The starting design was a 122-residue nanobody that sat against the end of a helix, and the neighbouring loops, of an anti-sigma factor antagonist from Gammaproteobacteria.

Target sequence: MTIKHQGAVAIIEPQRKRIDASFAIKFREDVVALVEQGQKKLVLNMTNVEFIDSSGLGAVVSIMKVIGGNQNLTLCYVKDSVLAVFKLTRMDKIFIILPNEEEAVARLQP

Starting nanobody: QVQLVESGGGSVQPGGSLRLSCVVSGYTFGVRGVGWFRQVPGKGLEWVSGISLSRGTTYYADSVKGRFTISQDNAKNTVYLQMNSLKPEDTAMYYCAAVRKRPGSDAYDEYWGKGTQVTVSS

A model of the two together, with the target as the first chain:
């Protein structure tokens, strides 16, 4: 997972093709560490992610709860294979998914 | 609730130093971390540095690494930001923010101070 900053926004990029149970615990722990340093505006850049299962989806939902709601989290570069899972589970109606990182960051800026 | 008061701001010349303080008071049970942010008028808010009180770890934005040091004094409920080698671009209003974990929940609440001004100019 790589992390960079733009203003008050932390941009998280998973370095995995798959977000599943083997990754989910580490992913949540890294986000909690960001929140504990005062960073509650997060972009999840999904550019490397080609697959997500129920455990991975649960991890993203858990992250949204940790940061206090969907107004603090945006996703970008969500590939069609992953977006299909979001649509099947109706998570596309809960998460804010934008086409690129610039728009995802801008959505979280005051 | 949680109250935050920043102090230590002022005017210095380039290359100078200042130490900011953030005193955390009120209902502090569950406070897990403190972050420093800054804002130039007409610009967006920028995260500068943070400390996880629960983990004891410190973090810095790239623009301040090697020049700024965040630390804590638990006896005084105070978080410090030591700012060395100050540059004109460090001129901003500096805010501290605390994050408090809600009991029995995954959620964190965020509390902000009113800010302290830092001005770096010749």
């Amino acid at each position: 997972m790589t992390i960079k900053h733009q203003g008050a926004v932390a941009i998280i990029e998973p370095q995995r093709k798959r977000i599943d149970a083997s990754f989910a615990i580490k992913f949540r722990e890294d986000v909690v560490a960001l929140v504990e340093q005062g960073q509650k505006k997060l972009v999840l850049n999904m550019t490397n992610v080609e697959f997500i299962d129920s455990s991975g989806l649960g991890a993203v939902v858990s992250i949204m709860k940790v940061i206090g709601g969907n107004q603090n989290l945006t996703l970008c570069y969500v590939k069609d294979s992953v977006l299909a899972v979001f649509k099947l589970t109706r998570m596309d109606k809960i998460f804010i998914i934008l086409p690129n990182e610039e728009e995802a960051v801008a959505r979280l800026q005051p | 609730q949680v109250q935050l008061v920043e102090s230590g701001g002022g005017s210095v010349q380039p290359g100078g130093s200042l130490r900011l303080s953030c005193v955390v008071s009120g209902y502090t049970f569950g406070v897990r971390g403190v972050g420093w942010f800054r804002q130039v008028p007409g610009k967006g808010l920028e995260w500068v540095s943070g400390i996880s009180l629960s983990r004891g770890t410190t973090y810095y934005a790239d623009s301040v690494k090697g020049r700024f040091t965040i630390s804590q004094d638990n006896a005084k409920n105070t978080v410090y930001l030591q700012m060395n080698s100050l540059k004109p671009e460090d001129t901003a209003m500096y805010y501290c923010a605390a994050v408090r974990k809600r009991p029995g929940s995954d959620a964190y609440d965020e509390y902000w101070g009113k800010g302290t001004q830092v001005t770096v100019s010749s």

Residues are numbered sequentially along each chain, not by an antibody scheme. All three binding loops met at the target's Glu36, which touched Arg32 of CDR1, Ser52, Ser54 and Arg55 of CDR2, and Val99 and Tyr108 of CDR3. Alongside them, framework residues Leu45 and Trp47 made backbone hydrogen bonds with the target's Ala8 and Gly7. All structures and outcomes described here were computed rather than measured.

The change p.Ser52Tyr resulted in a large loss of predicted binding. The small CDR2 serine had hydrogen-bonded to the target's Glu36, whereas the tyrosine variant could not be placed reliably on the target. A ring probably needed more room than the site offered.

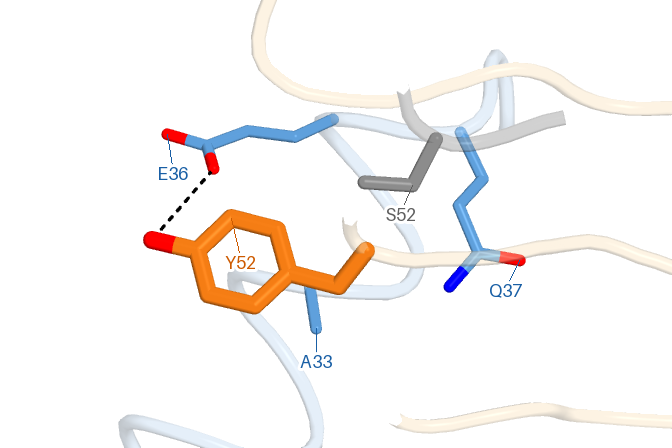
The p.Ser52Tyr site, with the old side chain in gray, the new one in orange, and target residues Ala33, Glu36 and Gln37 in blue. Throughout, dashed lines are the polar contacts of just the one model drawn; only those that persist from model to model count as bonds in the text.

Introduced into CDR1, p.Gly33Arg severely compromised the expected affinity. The glycine had only grazed the target's Glu36, and with arginine no dependable binding arrangement emerged. Although arginine complements glutamate in charge, its bulk may have kept the surfaces apart.

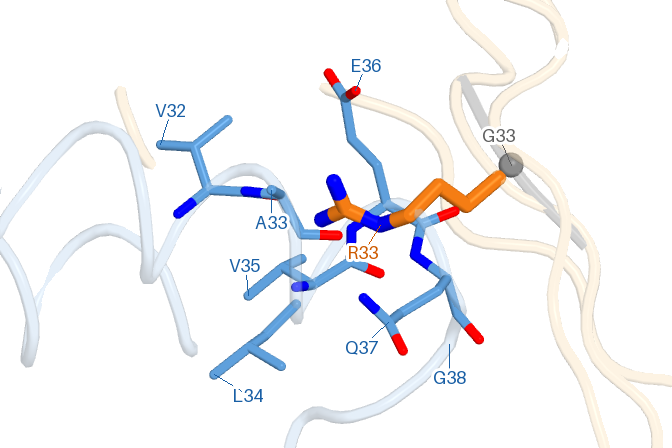
The p.Gly33Arg variant laid onto the earlier pose, beside target residues Val32 through Gly38.

When p.Val99Trp was introduced into CDR3, the modelled binding became far looser. Valine had rested against the target's Glu36, while the tryptophan variant's position was uncertain. This again suggested little space around the glutamate.

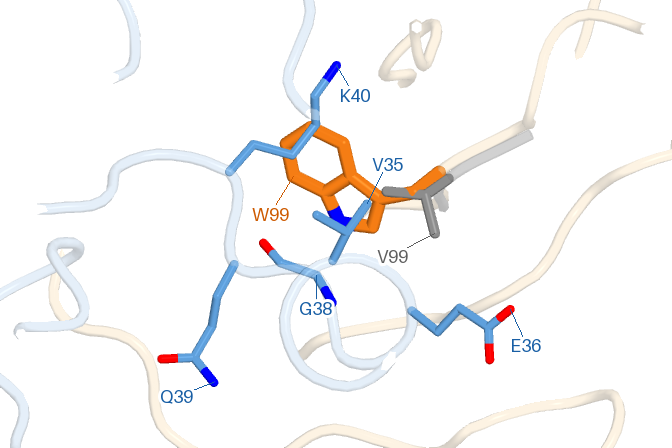
The p.Val99Trp variant laid onto the earlier pose, near target residues Val35, Glu36 and Lys40.

Carrying p.Ser54Lys, the binder was predicted to attach much less firmly. This CDR2 serine had hydrogen-bonded to the target's Glu36, but lysine found no lasting partner. The backbone hydrogen bond from binder Tyr108 to target Lys40 also disappeared. A short, well-placed hydroxyl apparently served better than a positive charge on a long, flexible chain.

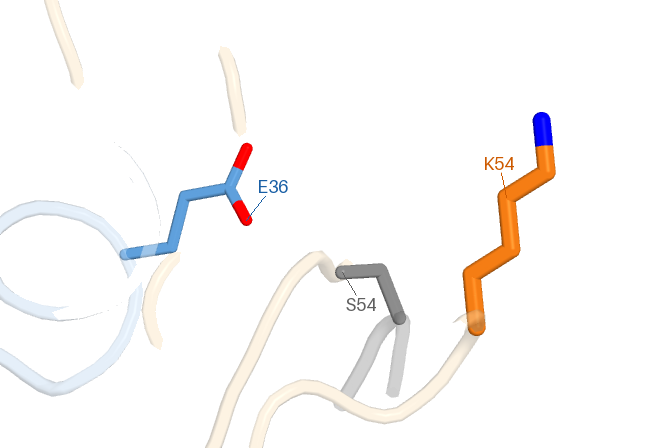
The p.Ser54Lys site with target residue Glu36.

Compared with the starting design, the binder carrying p.Asp106Glu showed a gain in computed affinity. Aspartate at this CDR3 position had formed a salt bridge with the target's Arg28. Glutamate kept it and added a hydrogen bond to the target's Ser62, plausibly because one extra methylene extended its reach. The change was carried forward.

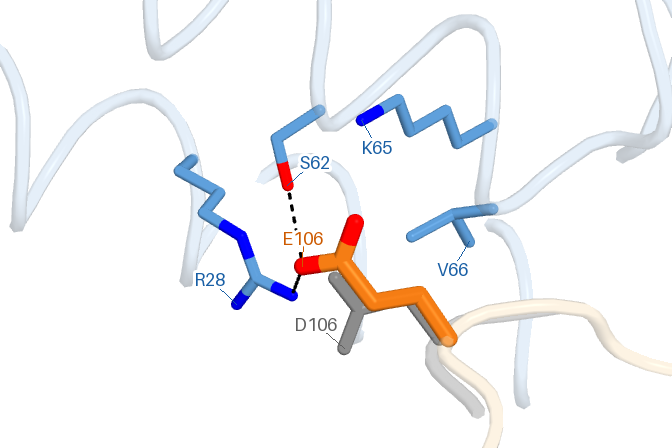
The p.Asp106Glu site with target residues Arg28, Ser62, Lys65 and Val66.

The variant with p.Glu106Ser underperformed the best design so far in predicted binding. Serine gave up the links to target Arg28 and Ser62 and merely brushed Lys65 and Val66. Elsewhere, binder Arg55 lost a salt bridge with target Glu29. The position seemed to benefit from both length and negative charge, and glutamate stayed.

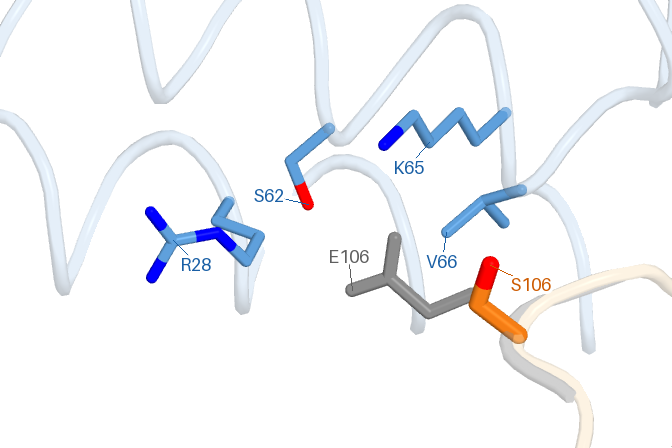
The p.Glu106Ser site with target residues Arg28, Ser62, Lys65 and Val66.

When the binder took on p.Tyr59Trp, the result was a loss of modelled binding. In the best design so far, this CDR2 tyrosine lay against the target's His5. Tryptophan instead leaned on the target's Gln37 and hydrogen-bonded to it. The new contacts apparently did not repay the cost of leaving His5 or accommodating a larger ring.

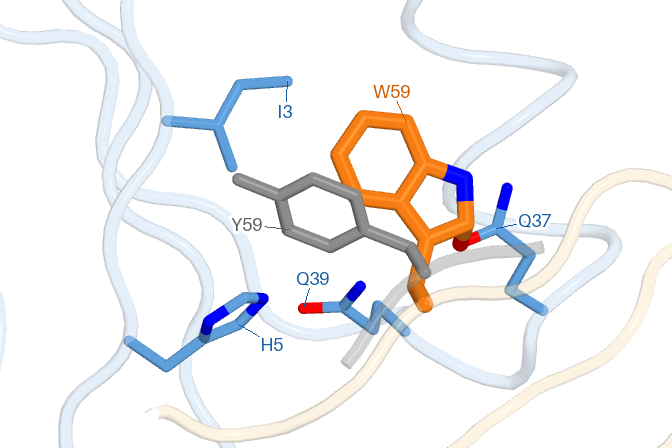
The p.Tyr59Trp site with target residues Ile3, His5, Gln37 and Gln39.

Placed in CDR1, p.Gly33Asn gave a greatly reduced predicted affinity. Glycine had made only glancing contact with the target's Glu36, and the variant had no well-defined placement. Asparagine is neutral and much smaller than arginine, so the position seemed to need either the absence of a side chain or glycine's backbone freedom.

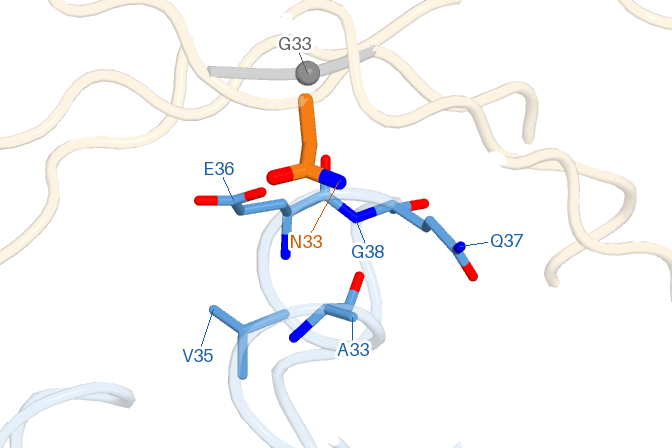
The p.Gly33Asn variant laid onto the earlier pose, near target residues Val35, Glu36 and Gln37.

With p.Thr58Ile introduced into CDR2, the computed binding became tighter. Threonine and isoleucine each made only marginal contact with the target's Gln37, so the contacts did not explain the gain. Ile58 joined Glu106 in the best design so far.

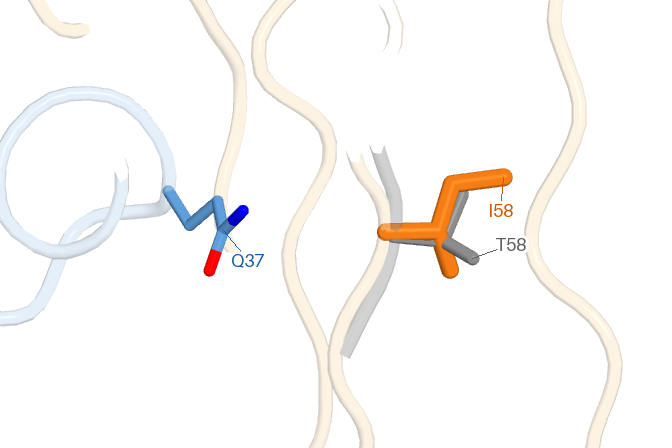
The p.Thr58Ile site with target residue Gln37.

Bearing p.Thr57Tyr, the binder was expected to attach less firmly. This CDR2 threonine had held the target's Gln37 through both backbone and side-chain hydrogen bonds. Tyrosine kept only the backbone bond and settled against the target's Ala33, while binder Tyr108 lost its packing with target Val35. The ring was probably a poor exchange for the threonine hydroxyl.

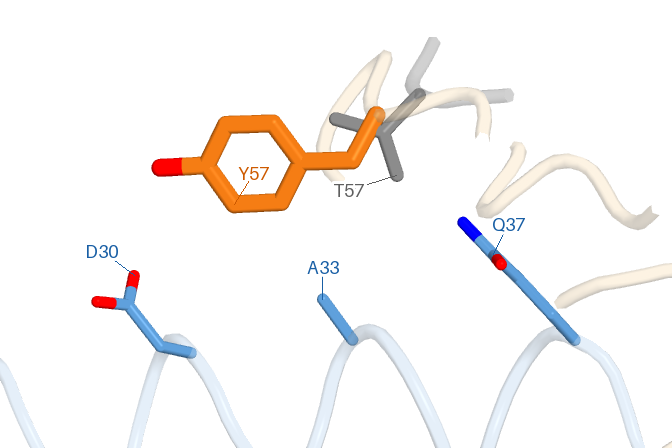
The p.Thr57Tyr site with target residues Asp30, Ala33 and Gln37.

Relative to the best design so far, the p.Ile58Glu variant showed a loss of predicted affinity. Isoleucine's faint contact with the target's Gln37 gave way to no persistent contact, too small a difference to explain much. Since threonine and isoleucine are both beta-branched, and isoleucine is also nonpolar, the preference may have reflected the binder's own local structure.

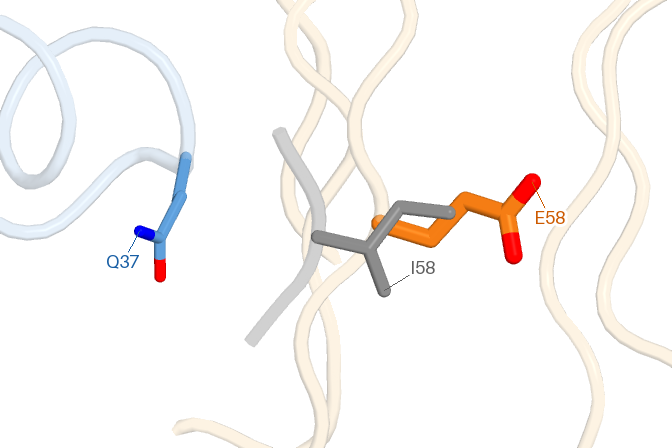
The p.Ile58Glu site with target residue Gln37.

The change p.Gly33Asn, now made in the design containing Ile58, fell far short of that design in modelled binding. Once more, replacing the glycine beside the target's Glu36 left no trustworthy arrangement of the complex. The gain in CDR2 had not made this CDR1 position tolerant of asparagine.

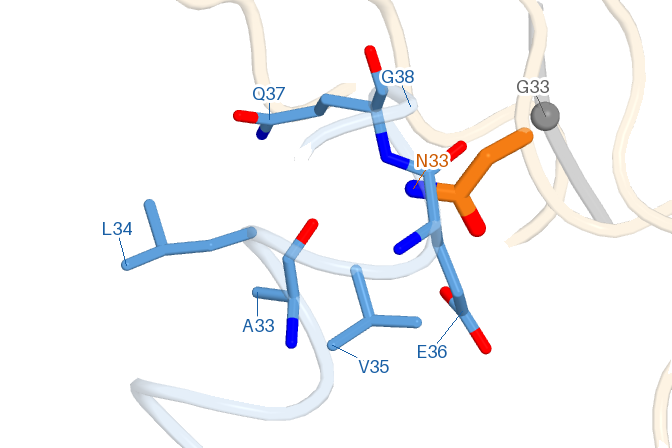
The p.Gly33Asn variant laid onto the earlier pose, beside target residues Ala33 through Gly38.

Making p.Glu110Asp in CDR3 resulted in essentially no change in predicted binding. Glutamate had rested against the target's Lys40, and the shorter aspartate formed a salt bridge with it. Meanwhile, binder Glu106 lost its hydrogen bond to target Ser62. The two effects may have cancelled, and Glu110 was retained.

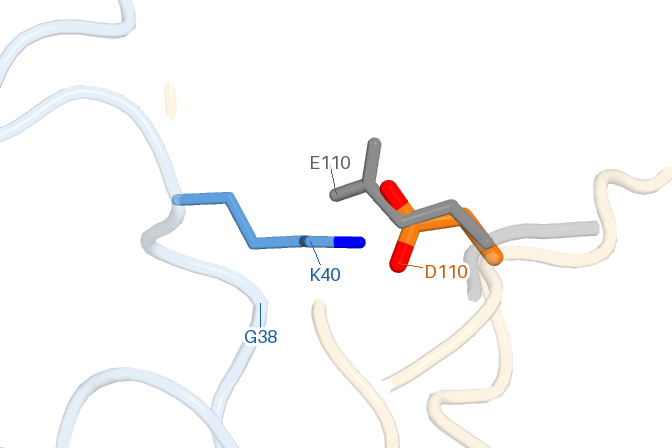
The p.Glu110Asp site with target residues Gly38 and Lys40.

Introduced into CDR3, p.Ala107Gly left the computed affinity about the same. Alanine had skimmed the target's Lys65 and Val66, and glycine skimmed only Val66. The neighbouring binder Tyr108 lost its backbone hydrogen bonds to target Lys40 and Val66, so the contacts did not account for the steady result. Ala107 stayed.

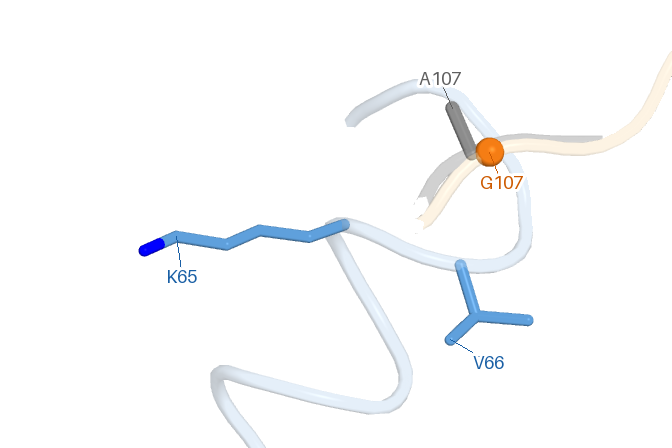
The p.Ala107Gly site with target residues Lys65 and Val66.

When p.Tyr59Ser was introduced, the predicted binding tightened. The tyrosine, which by now lay against the target's Ile3, gave way to a serine that hydrogen-bonded to the target's Gln37. Tryptophan had also bonded to Gln37 yet fared worse, so the advantage probably lay in making that bond with little bulk. Binder Tyr108 again lost its packing with target Val35, suggesting that this contact was dispensable. The change was kept.

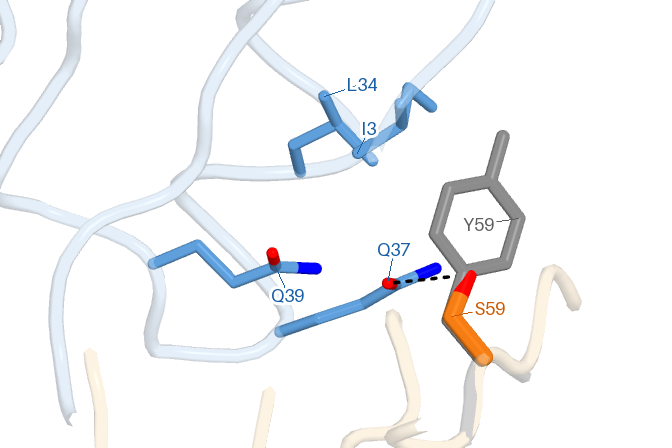
The p.Tyr59Ser site with target residues Ile3, Leu34, Gln37 and Gln39.

Carrying p.Gly50Asn, the binder was predicted to attach far less firmly. This CDR2 glycine had only just reached the target's Gln37, and the variant could not be positioned with any certainty. As at binder position 33, a glycine with little contact may have been what allowed the surfaces to approach closely.

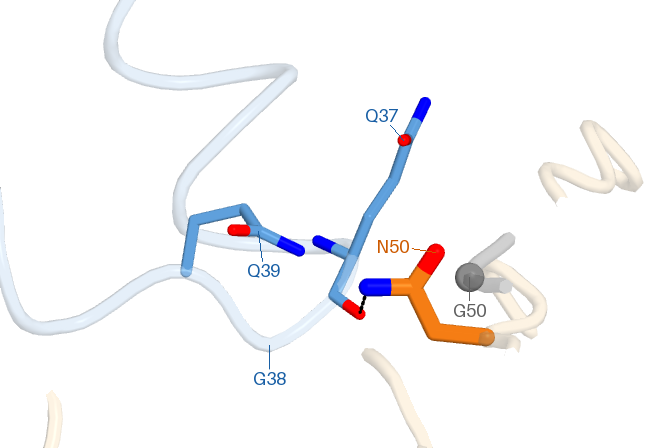
The p.Gly50Asn variant laid onto the earlier pose, near target residues Gln37, Gly38 and Gln39.

The best design overall combined p.Asp106Glu, p.Thr58Ile and p.Tyr59Ser. Its predicted binding was far better than that of the starting design, and its interface was modelled with confidence.

Final nanobody: QVQLVESGGGSVQPGGSLRLSCVVSGYTFGVRGVGWFRQVPGKGLEWVSGISLSRGTISYADSVKGRFTISQDNAKNTVYLQMNSLKPEDTAMYYCAAVRKRPGSEAYDEYWGKGTQVTVSS

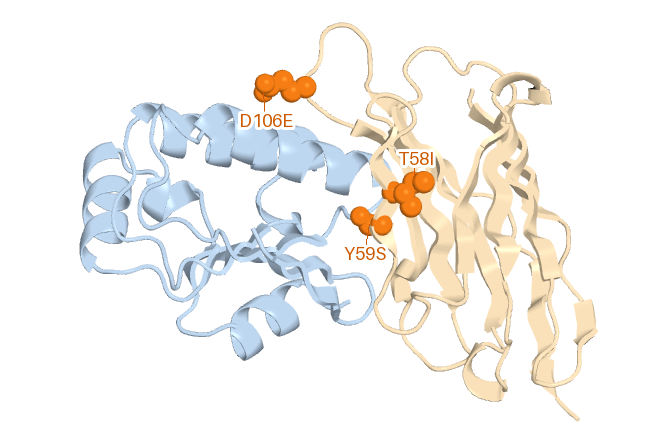
The whole final complex, with the target in pale blue, the binder in pale orange, and the changed side chains Ile58, Ser59 and Glu106 as orange spheres.

Against this target, the predictions favoured a binder that fitted closely around Glu36 and Gln37 at the end of the helix. In the final design, target Glu36 received hydrogen bonds from binder Ser52, Ser54 and Tyr108, salt bridges from Arg32 and Arg55, and packing from the compact Val99. Target Gln37 was best served by small hydroxyl side chains at binder positions 57 and 59, with isoleucine preferred between them for reasons the contacts did not reveal. Binder Leu45 and Trp47 paired with the backbone of target Ala8 and Gly7, although these framework residues, like the two arginines and Tyr108, were never varied.

At binder position 106 the predictions favoured glutamate over aspartate or serine. Its partners were less certain, since in the final model it only lay against target Lys65, without the earlier bonds to Arg28 and Ser62. Binder position 107 accepted alanine or glycine, and position 110 either acid. The changes to avoid were replacing the binder's Gly33 or Gly50, putting large rings at positions 52, 57, 59 or 99, and trading Ser54 for lysine. Around this helix end, close fit appeared to matter more than added bulk or added charge.